User: How can a small helical protein grip a site where greasy and aromatic side chains sit among charged arginine, lysine and glutamate? The target is the NDP-hexose 3-C-methyltransferase TylCIII, from Pseudomonadota.

Target sequence: MDSARSKFSYPARRDGGSFAVTAAKRSNTSIKPNLAVINWMLEQEDRMGLSTPRPYREFEERVYRHRDDLRRLIHSLVADGKKIYGYGASAKGNVVLQFCGFTSEEIPAIAEVNEEKFGRVTPGTHIPIISEKEARAAKPDYFLVLPWHFKDGILRREKDFLADGGRFIFPFPEIEIV

Starting minibinder, 66 residues: DDIFERFLRRFYALFEGHPDALFYEMLFLMRIKEYLEKGDYSEESLEEAFDEVFDEIKDYLDDDDD

Model: It has to cover the nonpolar surface without stranding those charges. Every structure and binding verdict here is computed, not measured. Each round is compared with the reference, the best design so far, and edited positions are always the binder's.

User: How would you categorise F23N+E25A?

Model: Affinity-reducing, by prediction. On helix 2, the smaller asparagine reaches the backbone of target K92 but loses V96, and alanine forfeits the salt bridge to target R62. The binder docks differently, and either loss could be responsible.

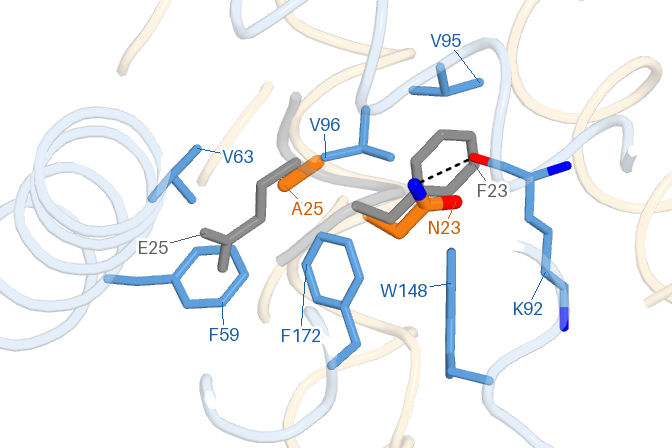
F23N+E25A near target F59, K92 and W148, with old side chains gray, new ones orange and target residues blue. In every panel, a dashed line is a polar contact in that particular model; the text goes by what most predictions agree on, which may be fewer bonds.

User: I'm deciding whether to order D20L+K33V. Does it bind better or worse than the reference?

Model: Worse; predicted binding drops. The loop aspartate forms a salt bridge with target K92 and hydrogen bonds with W148 and H149, whereas leucine only meets target P173. V33 adds glancing contacts, probably too little to replace that polar network.

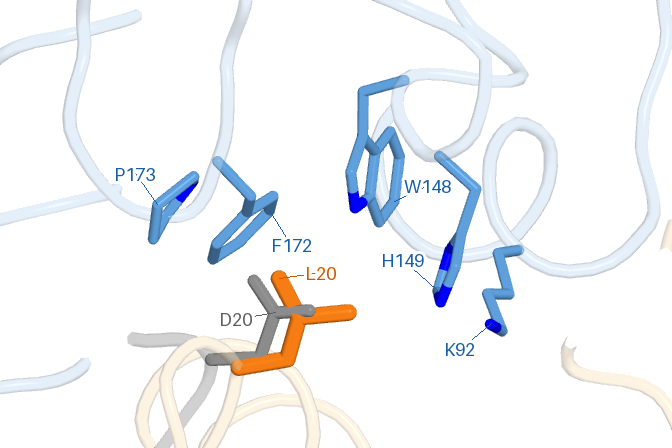
D20L near target K92, W148, H149 and P173.

User: Is the interaction likely to be reinforced by E5Y+L8T?

Model: No, likely undermined in the model. These helix 1 positions give up target P53, P55 and Y56. Tyrosine finds no steady partner, threonine meets target M41 instead, and binder Y12 loses its hydrogen bond to target R62. The helix seems to lose its seat.

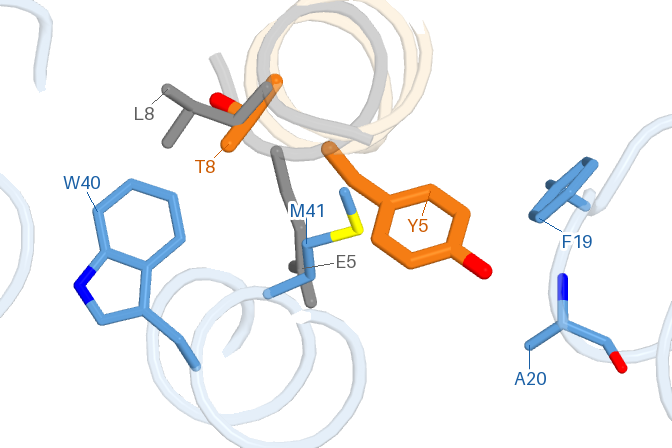
E5Y+L8T near target W40 and M41.

User: If we make L29Y+Y60L, do we lose affinity?

Model: Yes, predicted affinity falls. Y29 keeps leucine's partners and adds hydrogen bonds to target E60 and Y64, while L60, on helix 3, loses target A91. The binder moves, perhaps to accommodate the bulkier ring at 29.

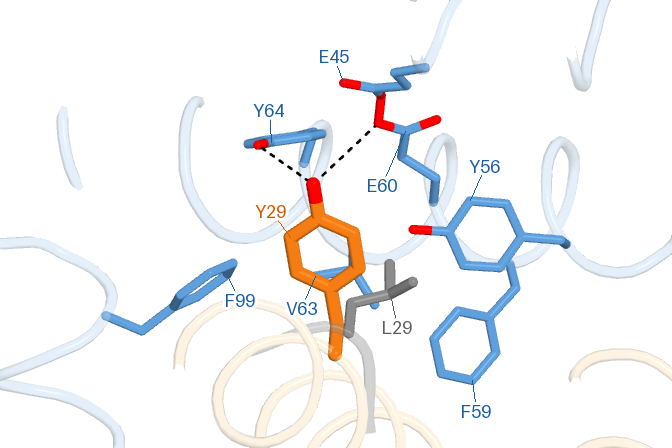
L29Y near target F59, E60, V63 and Y64.

User: Is F4L+L29V deleterious to binding?

Model: No, it is predicted to be neutral, so the reference stays. L4 keeps target Y56 and adds W40. V29 trades target E60 for Y64 and F99. Both remain hydrophobic, which may explain the tolerance.

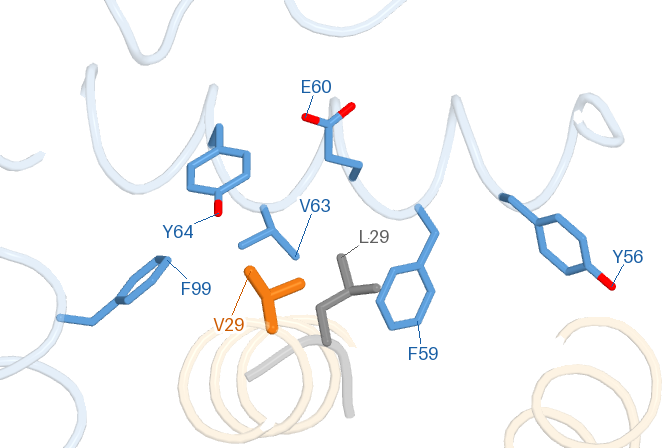
L29V near target F59, V63, Y64 and F99.

User: Which category fits F23Y+L29H?

Model: Affinity-reducing, as computed. Y23 keeps phenylalanine's partners, while H29 leaves target F59 and hydrogen-bonds to Y64. Both bring polar groups into largely greasy surroundings, where shedding water may be costly.

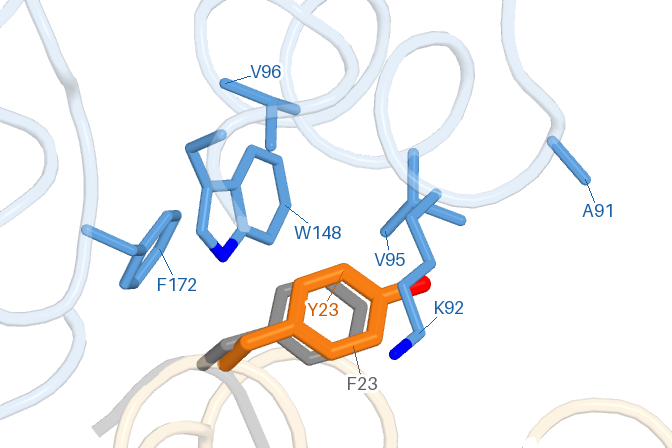
F23Y near target K92, V95, V96, W148 and F172.

User: Would L8M+F28Y be a better or worse order than the reference?

Model: Worse; modelled binding drops. M8 exchanges target P55 and Y56 for F59, while Y28 keeps target F59 and picks up Y56. Leucine's branched shape may fit better, though the edits are not separated.

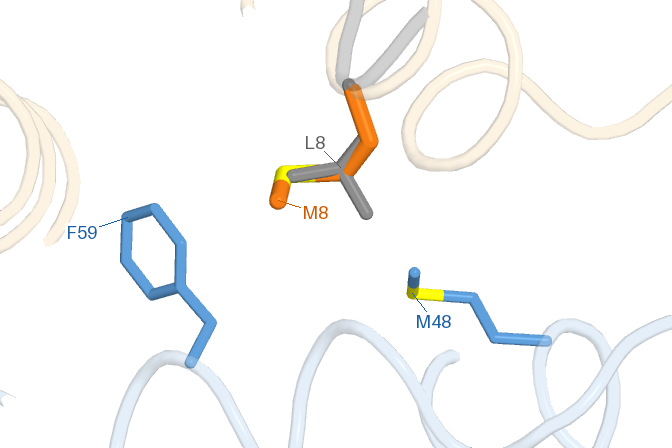
L8M near target M48 and F59.

User: Should L8Y+M26W reinforce the interaction?

Model: No, it is predicted to undermine it. Y8 keeps target P55 but loses Y56. On helix 2, W26 extends methionine's reach to target H66, V96 and C100, although binder F23 loses target V96. A cost at 8 could be masking a gain at 26.

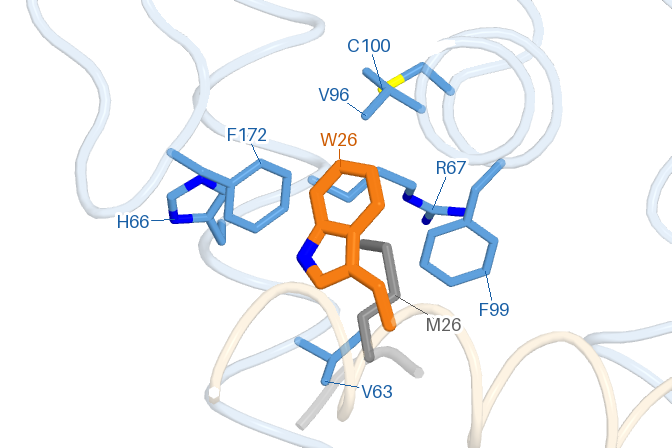
M26W near target H66, R67, V96, F99 and C100.

User: Do we lose affinity with L46M+Y60L?

Model: No, predicted affinity is kept, and the reference stands. Position 46 has no steady partner either way, and L60 retains target K92 without A91. That tolerance points to L29Y as the likelier problem in the earlier pairing.

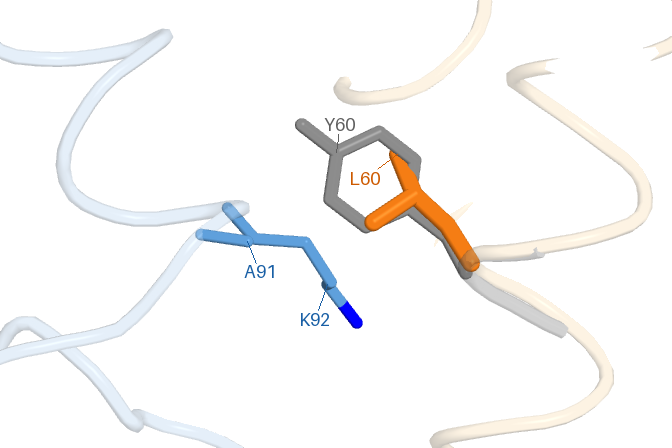
Y60L near target A91 and K92.

User: Is L22I+L29V deleterious?

Model: No, it is predicted to be advantageous and becomes the reference. On helix 2, I22 keeps target R62, V63, H66 and F172 and adds P173. V29 keeps target F59, E60 and V63 and adds Y64 and F99. These branched side chains may nest more closely, but L29V was neutral alongside F4L, so neither earns sole credit.

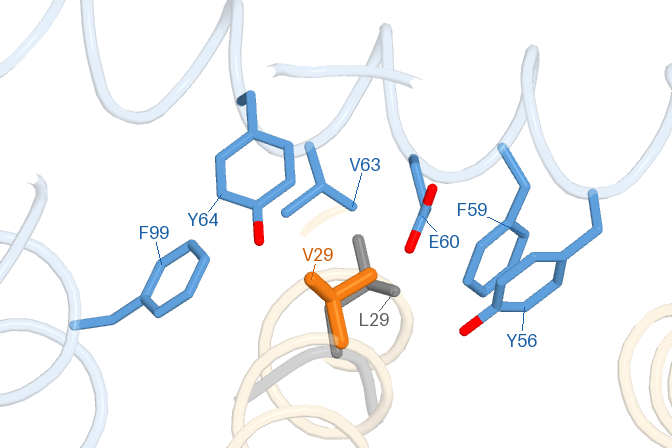
L29V near target F59, E60, V63, Y64 and F99.

User: How would you categorise I22W+M26W?

Model: Affinity-enhancing, by prediction, and both edits carry forward. W22 keeps target F172 and P173 but leaves R62, V63 and H66. W26 spreads across target V63, R67, V96, F99, C100 and F172 and hydrogen-bonds to H66. Its broad ring, with a hydrogen-bond donor, seems suited to this pocket. Since M26W lost ground alongside L8Y, the accompanying residues evidently matter.

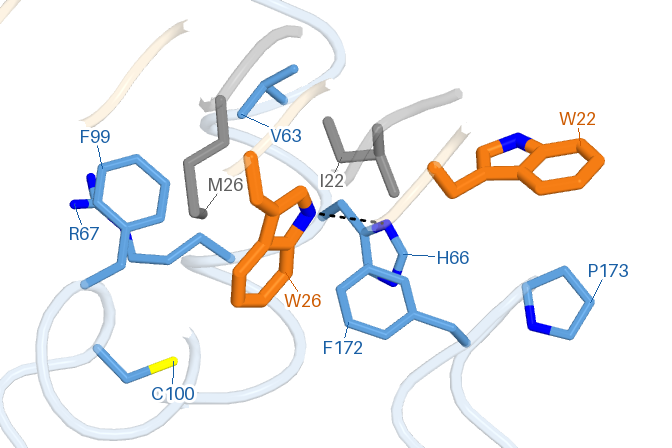
I22W+M26W near target H66, F99, F172 and P173.

User: If I order W26I+M30Y, is binding better or worse?

Model: Far worse; predicted binding drops sharply. I26 retains only target F99 and F172, with no hydrogen bond to H66. Y30 meets target Q98 and F99 just as methionine does, so the emptied pocket is the likelier cause.

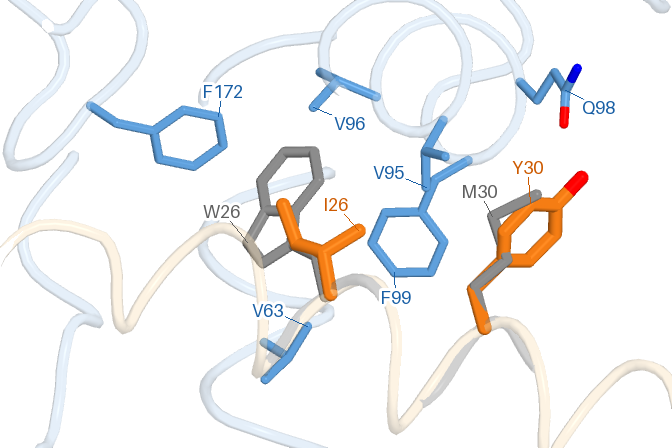
W26I+M30Y near target Q98, F99 and F172.

User: Is L8F+Y60S likely to reinforce the interaction?

Model: No, the model has it severely undermined. F8 loses target P55, and binder D2, F4 and E5 all leave target P53. S60 drops target A91 and only grazes K92. Both helix 1 and helix 3 appear to loosen.

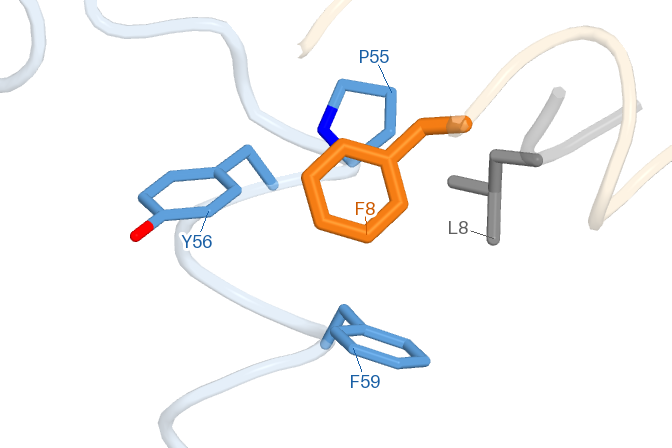
L8F near target P55, Y56 and F59.

User: If we make F4V+K33L, do we lose affinity?

Model: Yes, predicted affinity falls steeply. V4 keeps target Y56 but loses T52 and P53, and binder D2 and E5 also leave that proline. L33 removes a positive charge near target R67 yet makes only faint contacts. Valine may be too small to anchor helix 1.

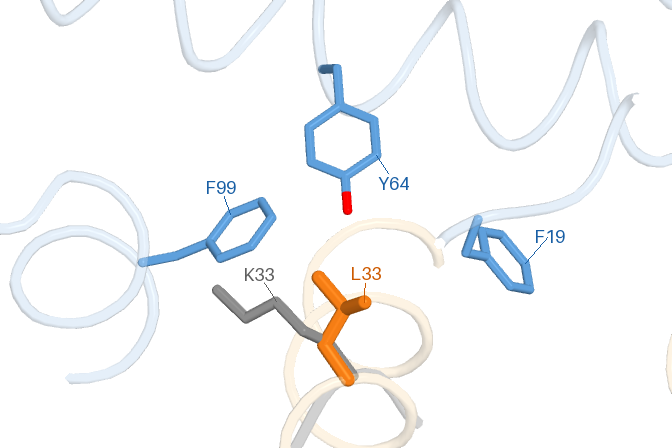
K33L near target F19, Y64 and F99.

User: Is G39D+L46T deleterious?

Model: Yes, it is predicted to be. Neither original residue has a steady target partner, and afterwards T46 merely brushes target M48. The contacts don't explain the drop; replacing a flexible loop glycine might strain the binder.

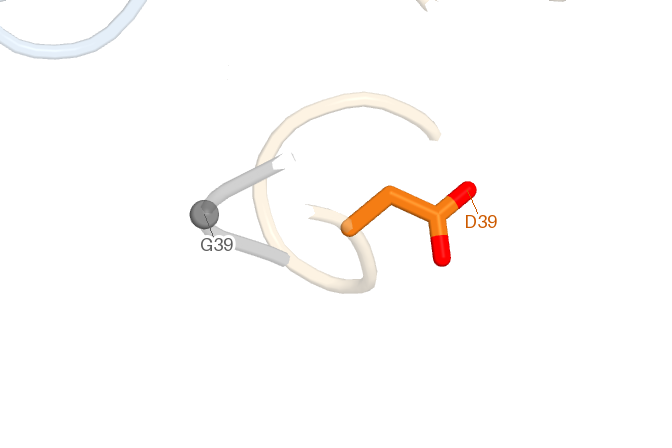
G39D, with no target residue close enough to be drawn.

User: Which category fits M30D+Y41P?

Model: Strongly affinity-reducing, as computed. D30 loses target Q98 and puts a charge against F99, a poor partner for it. Loop position 41 has no steady contact before or after, though proline could distort the backbone.

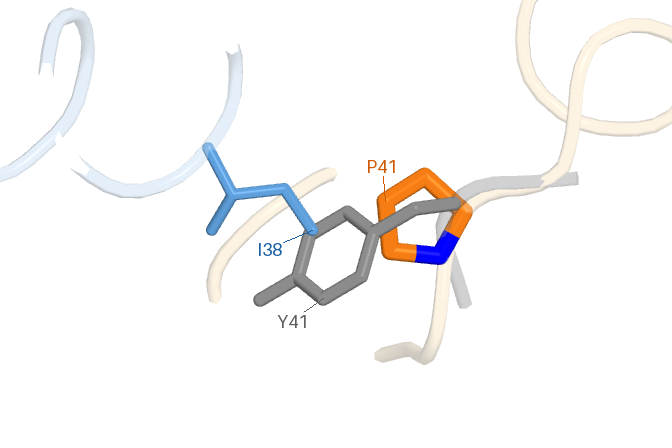
Y41P near target I38.

User: Would ordering D40E+S42P get me better or worse binding?

Model: Worse; predicted binding drops. Neither loop position holds the target before or after, but the binder moves, and its E5 loses target P53. Any effect is presumably indirect, through loop shape.

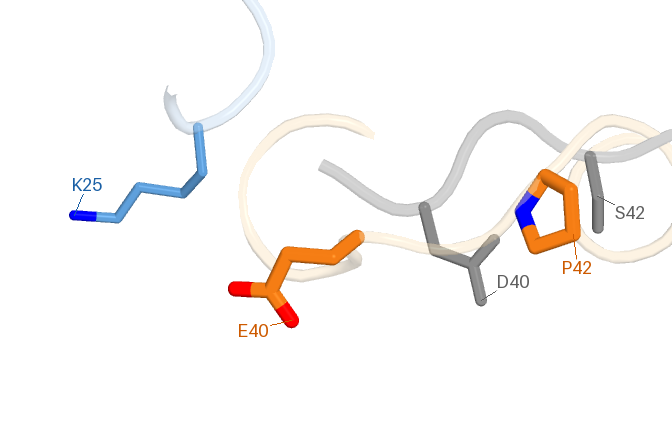
D40E+S42P near target K25.

User: Which design comes out best overall?

Model: The one carrying L22W+M26W+L29V relative to the start. It is predicted to bind far better, with a confidently modelled interface.

Its sequence: DDIFERFLRRFYALFEGHPDAWFYEWLFVMRIKEYLEKGDYSEESLEEAFDEVFDEIKDYLDDDDD

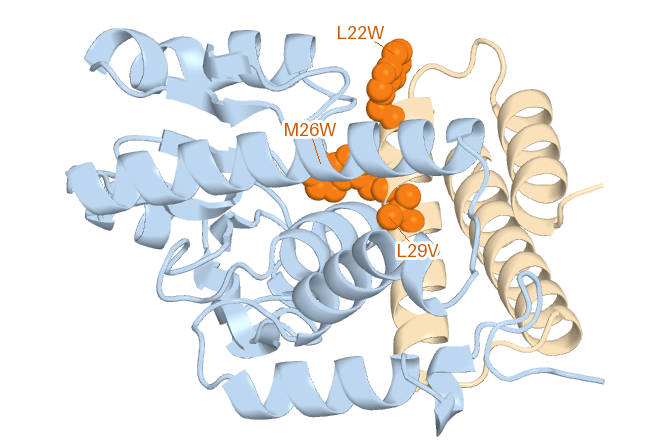
The final complex, with the target pale blue, the binder pale orange and side chains that differ from the start as orange spheres.

User: What does this target want from a binder?

Model: The predictions favor a hydrophobic face on helix 2: W22 against target F172 and P173, F23 against target V95 and W148, and W26 filling the pocket by target H66 and F99. Beside them, they favor compact V29 and uncharged M30. On helix 1, they favor F4 and L8 over target P53, P55 and Y56; every variant replacing L8 fares worse.

They also favor keeping the polar partners: binder D20 and D64 for target K92, and binder Y12 and E25 for target R62. They disfavor polar side chains at 23 and 29, charge at 30, a much smaller residue at 4, 26 or 60, and changes to the loop at 39 to 42. Because the edits come in pairs, each preference for a single position remains an inference.